# Nanobody replacements against a phage head-to-tail connector protein

The target is a head-to-tail connector complex protein from unclassified Caudoviricetes.

Target sequence: MVSRVGSNQFSKRLRLRKEKFEGASERMLKDAATAALEVMAANTPVDTSRALSNWLVTRDGPSSDYIEAHTPGKRGSTASMSLADTLALGRAEIEMFDMSRDADLFITNNTPYLRYNNGSTLTLLGQQAAKSALVGAKLFS

Starting nanobody, numbered sequentially along the chain: QVQLQESGGGLVQAGGSLRLSCAVSGITSSDYALYWYRQAPGKQRELVAIITAGGITKYADSAKGRFTISRDNTKNTVYLQMDNLKPEDTAVYYCNADVNLIYYWGQGTQVTVSS

Here is the predicted structure of the unmutated complex.
Amino acid sequence: MVSRVGSNQFSKRLRLRKEKFEGASERMLKDAATAALEVMAANTPVDTSRALSNWLVTRDGPSSDYIEAHTPGKRGSTASMSLADTLALGRAEIEMFDMSRDADLFITNNTPYLRYNNGSTLTLLGQQAAKSALVGAKLFS
Amino acid sequence: QVQLQESGGGLVQAGGSLRLSCAVSGITSSDYALYWYRQAPGKQRELVAIITAGGITKYADSAKGRFTISRDNTKNTVYLQMDNLKPEDTAVYYCNADVNLIYYWGQGTQVTVSS
């Protein structure tokens, strides 16, 4: 079951806009999005697998979804499965990004309450990871 | 240590079928997602299919309707069933696993589809 949360009240999101990264290749944007997803997911508090499972990647606007945990049963052993599945689903969406059709990649988390009052810190970490990946690619491309 | 071993590649005529296997060793849990990629000569590696630890599957457009990814957790093996093969499916196929943000790659298995 998918439920919807009010559009901006609790959402944490990162927007990677093709337009803002003039000169970046499609591969560079995908690598930046992947780096951001990995950092944000890895640093999400693991109090519940649901918050971790809600890092959702979309290409046509930020997600308004709030989903159940990928692996029912929550903490402990299910956190590693939820991390793996969060990354796999996000990477699949990232790898489907097509520069001729798509303008943006969004990474959104609509969890109404995170354990820390630092949801903005997670998106800042994602932004920094994306920027570092792009700078590295430009330096060696 | 986590190791991935592909098998099942070979030469097949167009319209035929192949089943690739990716045996995962060095880990006793099924807490990983697995990806099939392929790379044709002179092209970039592209995603073909994924299967999550929870069993959700996703496919590239070029694979939908013809390829099926599945896993057998008792054997720690992931399969790619490829049906109605076309010459453009000719590539080296790689399995790739994400285990706690560490990506492991197999050596690849060649699939060649002749007309």
């Amino acid at each position: 079951m998918v439920s919807r949360v009010g559009s901006n009240q609790f959402s944490k999101r990162l927007r990677l806009r093709k337009e803002k990264f003039e000169g970046a290749s499609e591969r560079m944007l995908k690598d930046a999005a992947t780096a951001a997803l990995e950092v944000m997911a890895a640093n999400t508090p693991v109090d519940t697998s649901r918050a971790l499972s809600n890092w959702l990647v979309t290409r046509d606007g930020p997600s308004s979804d709030y989903i159940e945990a990928h692996t029912p049963g929550k903490r402990g052993s299910t956190a590693s499965m939820s991390l793996a599945d969060t990354l796999a689903l996000g990477r699949a969406e990232i790898e489907m990004f097509d520069m001729s059709r798509d303008a943006d990649l969004f990474i959104t988390n609509n969890t109404p309450y995170l354990r820390y009052n630092n949801g903005s810190t997670l998106t800042l970490l994602g932004q920094q990871a994306a920027k570092s990946a792009l700078v590295g690619a430009k330096l060696f491309s | 240590q986590v190791q991935l071993q592909e098998s099942g590649g070979g030469l097949v005529q167009a319209g035929g079928s192949l089943r690739l296997s990716c045996a995962v060793s060095g880990i006793t849990s099924s807490d990983y997602a697995l990806y099939w990629y392929r790379q044709a000569p002179g092209k970039q590696r592209e995603l073909v299919a994924i299967i999550t630890a929870g069993g959700i599957t996703k496919y590239a457009d070029s694979a939908k309707g013809r390829f099926t990814i599945s896993r057998d957790n008792t054997k720690n093996t992931v399969y790619l069933q490829m049906d109605n093969l076309k010459p453009e499916d000719t590539a080296v196929y790689y399995c790739n696993a994400d285990v706690n943000l560490i990506y492991y790659w197999g050596q690849g298995t060649q699939v060649t589809v002749s007309s």

All structures and binding outcomes here are computed predictions, not measurements.

## G54P

The binder's Gly54, in CDR2, hydrogen-bonds through its backbone to target Asp85. For binding to the target, is the G54P variant an upgrade or a downgrade?

Prediction: A large downgrade. No reliable complex emerges. Proline lacks a backbone NH and restricts loop shape, either of which could break the link to Asp85.

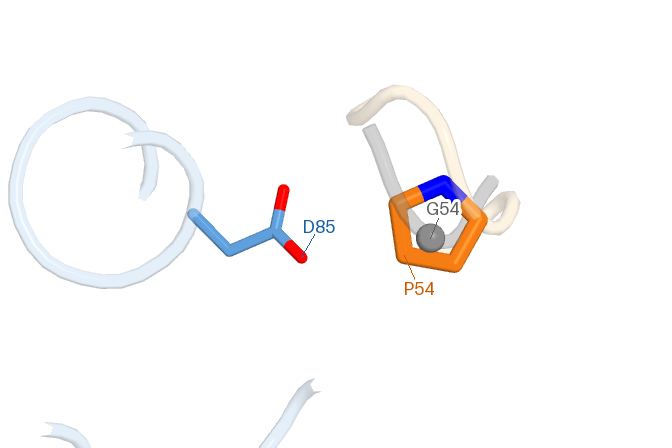
G54P near target Asp85, with the old side chain gray, the new one orange and target residues blue. Each close-up shows one of several predicted models, with close polar atoms joined by dashes; a bond that most other predictions lack is treated as absent in the text.

## G54I

The same glycine, with its backbone bond to target Asp85, becomes isoleucine. Is this binder improved by G54I?

Prediction: It appears not; little changes. Ile54 keeps the bond and adds contact with target His70. The backbone interaction seems to matter more than having a small residue here. The starting design remains the best so far.

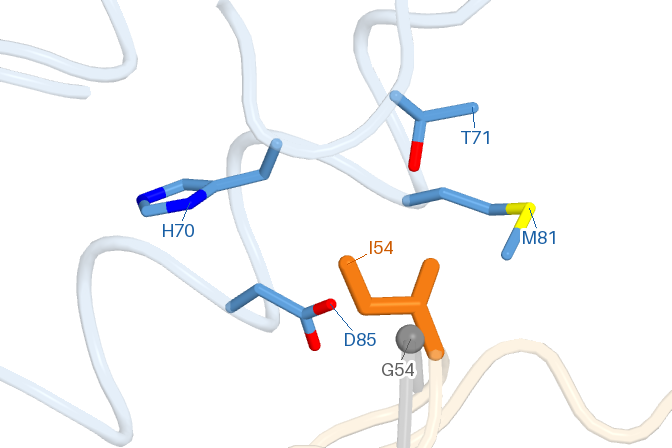
G54I with target His70, Thr71, Met81 and Asp85.

## Y35I/Y59R/N100L/L101V

The binder's Tyr35 rests against target Ala88 and Arg91, Tyr59 grazes Met96, and Leu101 meets Glu38 and Leu87. Binder Asn100 has no lasting contact. Is this variant worth synthesizing if my goal is tighter binding?

Prediction: Probably not; binding looks unchanged. The binder shifts position. Its Leu100 reaches target Leu83, Ala84 and Arg91, and its Lys58 and Asp61 gain salt bridges. However, Ile35 and Val101 touch nothing consistently, and binder Tyr103 loses its contacts. Gains and losses may cancel.

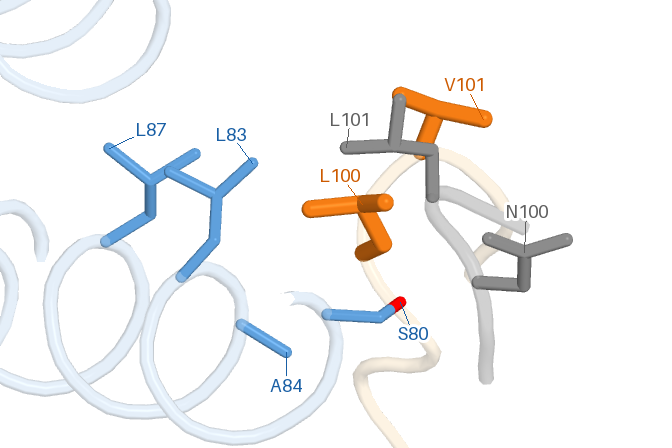
N100L and L101V near target Ser80, Leu83, Ala84 and Leu87, with the old binder laid onto the new pose.

## I56L

The binder's Ile56, in CDR2, only brushes target Leu89. Is the I56L variant an upgrade or a downgrade for binding?

Prediction: An upgrade. Leu56 lies against target His70, Asp85 and Leu89, and binder Thr52 gains a hydrogen bond to Asp85, although binder Ala53 loses one. Leucine branches farther from the backbone than isoleucine, which may suit this surface. I56L is carried forward.

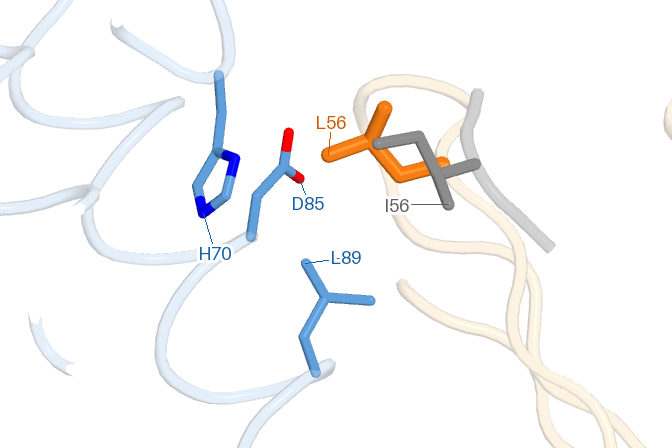
I56L with target His70, Asp85 and Leu89.

## G54L/L56H/K58E/L101G

The binder's Gly54 bonds to target Asp85, Leu56 touches His70, Asp85 and Leu89, and Leu101 skims Glu38. Binder Lys58 contacts target Leu89 and Met96 and forms a salt bridge with Glu93. Is the binder improved by these replacements?

Prediction: It appears not; binding worsens. Leu54 and His56 both hydrogen-bond to Asp85, but Glu58 loses the salt bridge and Gly101 has no stable contact. Reversing the charge near Glu93 is a plausible cause, though it is not tested alone.

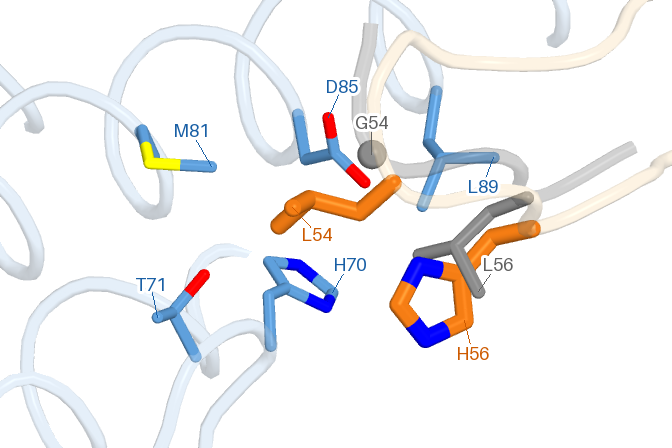
L56H and G54L with target His70, Thr71, Met81, Asp85 and Leu89.

## A53D

The binder's Ala53 sits in light contact with target Met81 and Asp85. Is the A53D variant worth making for tighter binding?

Prediction: No, it probably binds much worse. Asp53 puts a negative charge close to Asp85. Repulsion likely disturbs the very place where CDR2 makes its hydrogen bonds.

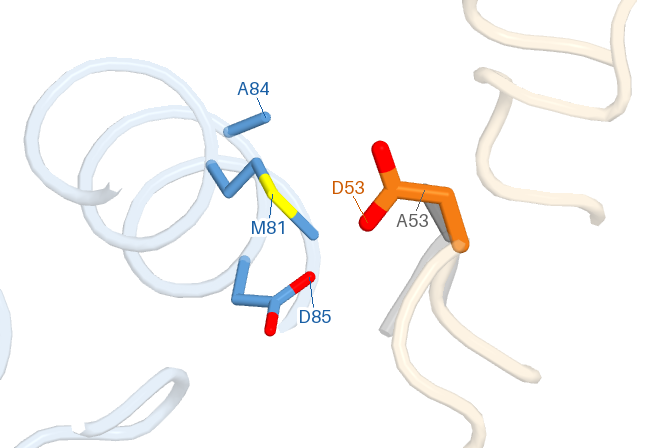
A53D with target Met81, Ala84 and Asp85.

## I50M/T52H/G54Y/K58M

All these binder positions touch the target: Ile50 at Ala88 and Ala92, Thr52 at Asp85, Ala88 and Leu89, Gly54 at Asp85, and Lys58 at Leu89, Glu93 and Met96. Is this variant an upgrade or a downgrade?

Prediction: A large downgrade. The binder has no dependable placement. Larger rings may crowd the target helix, and methionine cannot keep the Glu93 salt bridge, but the effects cannot be separated.

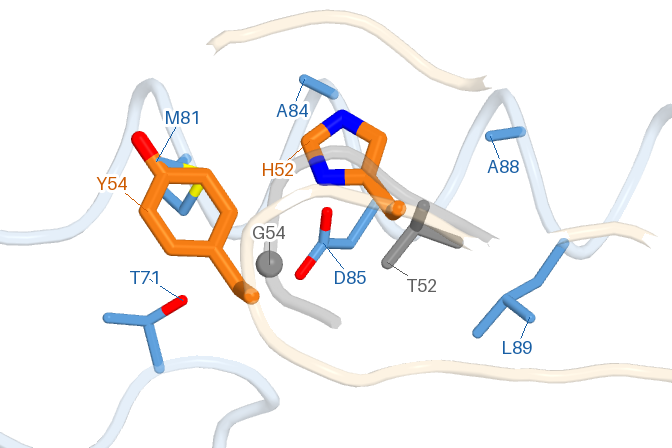
T52H and G54Y laid onto the earlier design's pose, with target Thr71, Met81, Ala84, Asp85, Ala88 and Leu89.

## S29N/L56I/D98Y/I102L

The binder's Leu56 touches target His70, Asp85 and Leu89, while its Ser29, Asp98 and Ile102 make no regular contact. Is the binder improved by this combination?

Prediction: It appears not; binding stays about level. Ile56 again only brushes Leu89, but Tyr98 reaches target Leu87 and binder Tyr37 gains a hydrogen bond to Arg91. These gains may offset giving up Leu56. The I56L design remains the best so far.

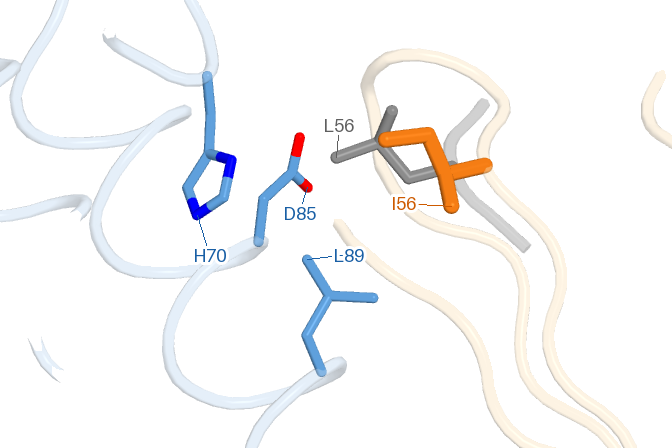
L56I with target His70, Asp85 and Leu89.

## T52I

The binder's Thr52 hydrogen-bonds to target Asp85 and also lies against Ala88 and Leu89. Is T52I worth synthesizing for tighter binding?

Prediction: Yes, likely worth it. Ile52 gives up the hydroxyl bond but covers His70, Asp85 and Leu89, while binder Leu56 withdraws from His70 and Asp85. Binder Ala53 regains its backbone bond to Asp85, and Tyr37 bonds to target Glu95. Nonpolar bulk seems to fit here, with the backbone satisfying Asp85. T52I is carried forward.

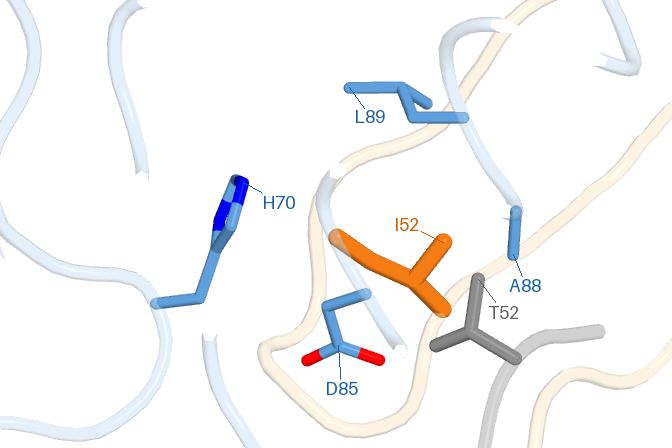
T52I with target His70, Asp85, Ala88 and Leu89.

## D31Y/I50P/Y59R

The binder's Asp31 contacts target Met81, Ile50 covers Ala88 and Ala92, and Tyr59 grazes Met96. Is this variant an upgrade or a downgrade?

Prediction: A large downgrade, with no credible bound arrangement. Proline is a likely suspect, since it could distort the strand carrying position 50. Y59R appeared earlier in a variant that held level, but none of these replacements is tested alone.

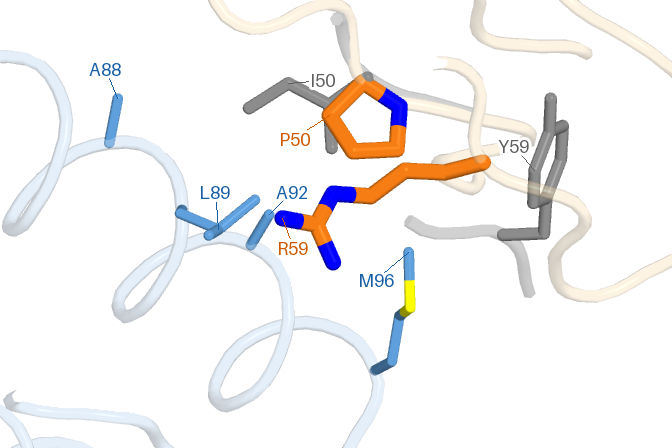
I50P and Y59R laid onto the earlier design's pose, with target Ala88, Leu89, Ala92 and Met96.

## S29N

The binder's Ser29, in CDR1, has no consistent contact with the target. Is this binder improved by S29N?

Prediction: It appears not; nothing much changes. Asn29 also stays clear of the target, so this polar swap probably has little to act on. It is not kept.

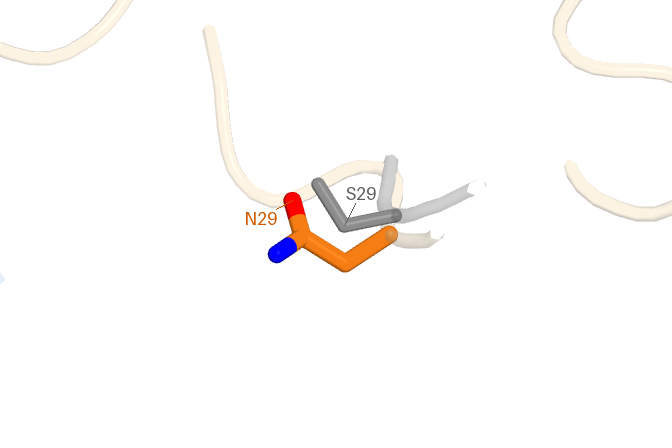
S29N, with no target residue close enough to be drawn.

## A33M/Y35F/L56Y/Y59L

The binder's Ala33 and Tyr35 lightly touch target Ala88, Leu56 rests on Leu89, and Tyr59 skims Met96. Is this variant worth making if I want tighter binding?

Prediction: No, it probably binds far worse. The complex cannot be modelled with confidence. Extra bulk at binder positions 33 or 56 could obstruct the fit, but no contacts are available to confirm this.

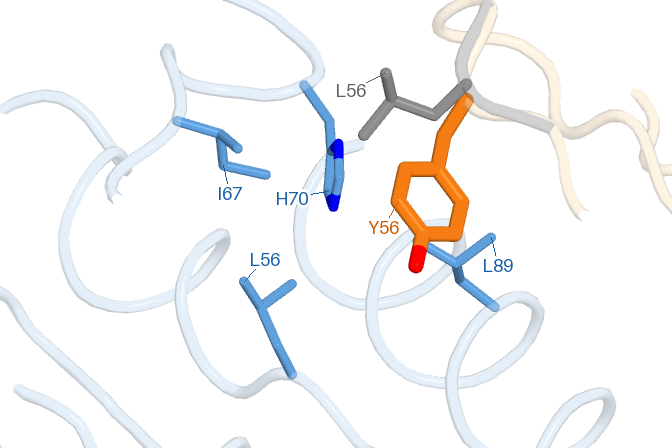
Binder L56Y laid onto the earlier design's pose, with the target's Leu56, Ile67, His70 and Leu89.

## I50H

The binder's Ile50 sits against target Ala88 and Ala92. Is the I50H variant an upgrade or a downgrade?

Prediction: A large downgrade. This replacement alone leaves the binding mode unresolved. The two alanines offer a nonpolar patch with no side-chain hydrogen-bond partners, which probably suits isoleucine much better than a polar ring.

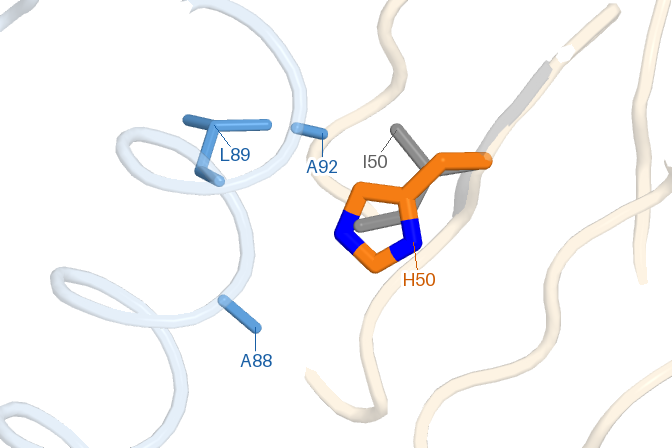
I50H laid onto the earlier design's pose, with target Ala88, Leu89 and Ala92.

## K58R/D98W/L101F

The binder's Lys58 touches target Leu89, pairs with Glu93 and bonds to the backbone of Val57. In CDR3, Asp98 has no lasting contact and Leu101 just reaches target Arg91. Is the binder improved by these replacements?

Prediction: It appears so. Arg58 keeps the Leu89 contact and the salt bridge. Trp98 spreads over target Leu87, Ala88 and Arg91, and Phe101 meets Leu87. The aromatic rings plausibly bury more of the helix, though the credit belongs to the set. All three are carried forward.

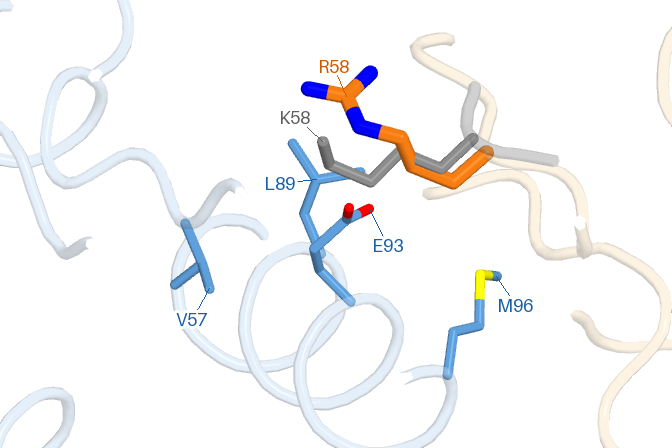
K58R with target Val57, Leu89, Glu93 and Met96.

## I52K

The binder's Ile52 nestles against target His70, Asp85 and Leu89. Is I52K worth synthesizing for tighter binding?

Prediction: No, it probably binds much worse. No convincing complex forms, despite the nearby negative charge of Asp85. Threonine and isoleucine both fit here, so the site may need a compact side chain and have no room for a long, charged one.

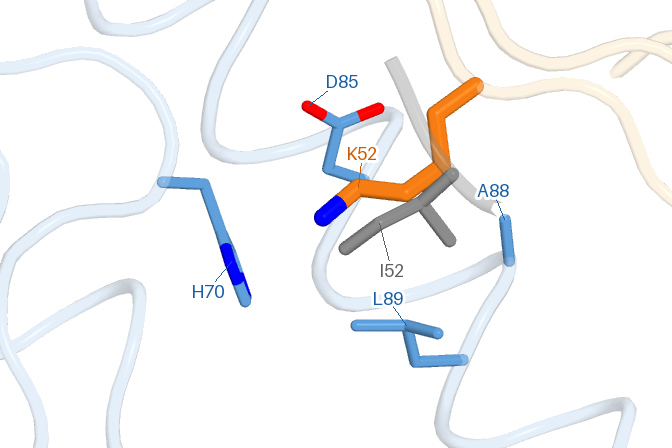
I52K with target His70, Asp85, Ala88 and Leu89.

## I52T/R58K/W98D

These replacements restore three starting residues. The binder's Ile52 touches target His70, Asp85 and Leu89, Arg58 meets Leu89 and Glu93, and Trp98 covers Leu87, Ala88 and Arg91. Is this variant an upgrade or a downgrade?

Prediction: A downgrade. Thr52 bonds to Asp85, Lys58 pairs with Glu93, and Asp98 forms a salt bridge with Arg91. However, the tryptophan's broad contact is gone, as are the hydrogen bonds from binder Tyr37 and Ala53. The new polar pairings apparently do not repay these losses.

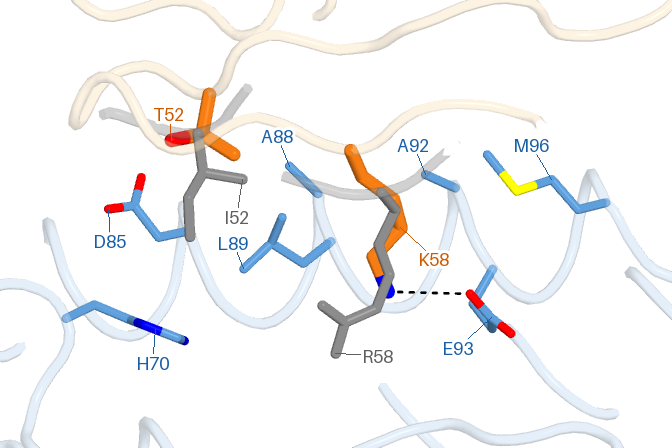
I52T and R58K with target His70, Asp85, Ala88, Leu89, Ala92, Glu93 and Met96.

## D31N/L34I/Y35I/V99F

The binder's Asp31 grazes target Met81 and Tyr35 grazes Ala88. Its Leu34 and Val99 make no regular contact. Is the binder improved by this combination?

Prediction: It appears so. Asn31 sits more fully against Met81, while Ile34, Ile35 and Phe99 have no stable target contact. Binder Trp98 trades its Leu87 contact for a hydrogen bond to the backbone of target Ala84, and Phe101 gains Leu83 and Ala84. The benefit may be partly indirect, through a repositioned CDR3. All four replacements are carried forward.

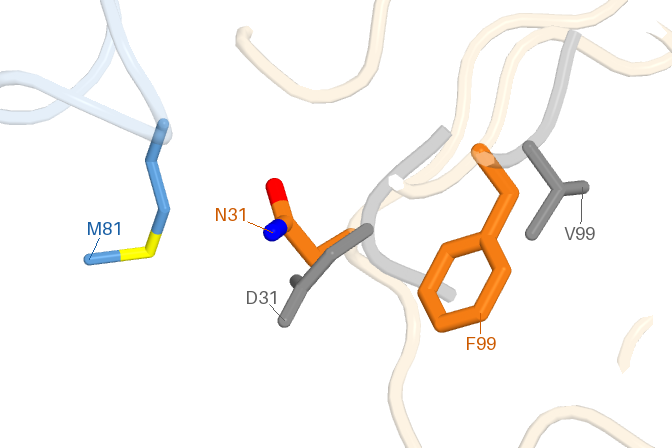
D31N and V99F with target Met81.

## A53K/G54T/R58H/W98Y

The binder's Ala53 and Gly54 make backbone bonds to target Asp85, and Arg58 leans on Leu89. Binder Trp98 bonds to target Ala84 and covers Ala88 and Arg91. Is this variant worth synthesizing for tighter binding?

Prediction: No, it probably binds far worse. No trustworthy complex results. Lys53 may crowd the turn by Asp85, and tyrosine may not reproduce the tryptophan's bond, but the cause is not isolated.

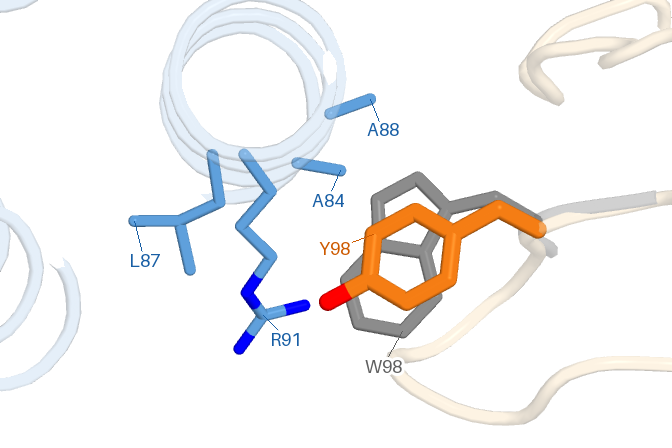
W98Y laid onto the earlier design's pose, with target Ala84, Leu87, Ala88 and Arg91.

## The best design and what the target favors

The best design overall carries D31N/L34I/Y35I/T52I/I56L/K58R/D98W/V99F/L101F. It has a confidently modelled interface and is predicted to bind far better than the start.

Final sequence: QVQLQESGGGLVQAGGSLRLSCAVSGITSSNYAIIWYRQAPGKQRELVAIIIAGGLTRYADSAKGRFTISRDNTKNTVYLQMDNLKPEDTAVYYCNAWFNFIYYWGQGTQVTVSS

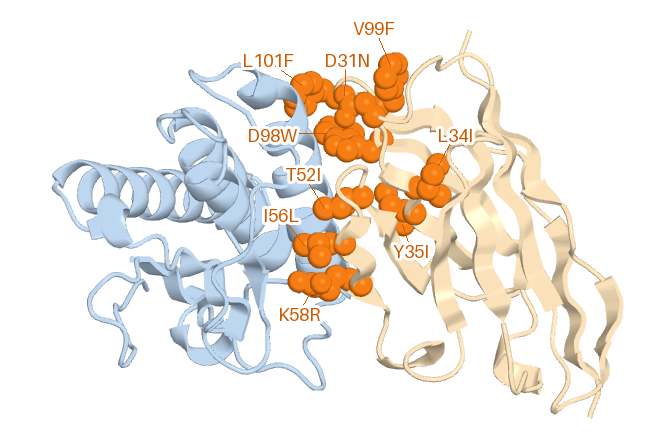
The whole final complex, with the target pale blue, the binder pale orange and side chains that differ from the start as orange spheres.

The predictions favor a binder that covers the target helix from Met81 to Met96 with mostly nonpolar side chains. Binder Ile50 suits the Ala88 and Ala92 patch, and Ile52 suits the site between His70, Asp85 and Leu89. Leucine is preferred to isoleucine at neighboring position 56. In CDR3, the best designs use aromatics, with Trp98 over target Ala84, Ala88 and Arg91, and Phe101 beside Leu83 and Ala84. Binder Asn31 and Leu47 cover opposite ends of the helix.

Polar contacts complete the modelled interface. The backbone of binder Ala53 and Gly54 bonds to target Asp85, Tyr37 bonds to Glu95, and Asp61 pairs with target Arg59 and Arg101. Lysine or arginine appears to suit binder position 58, although the final Arg58 retains only its Leu89 contact.

The predictions argue against histidine at binder position 50, lysine at 52, a negative charge at 53 and proline at 54. They favor preserving the backbone bonds to Asp85 and building close nonpolar contact around them.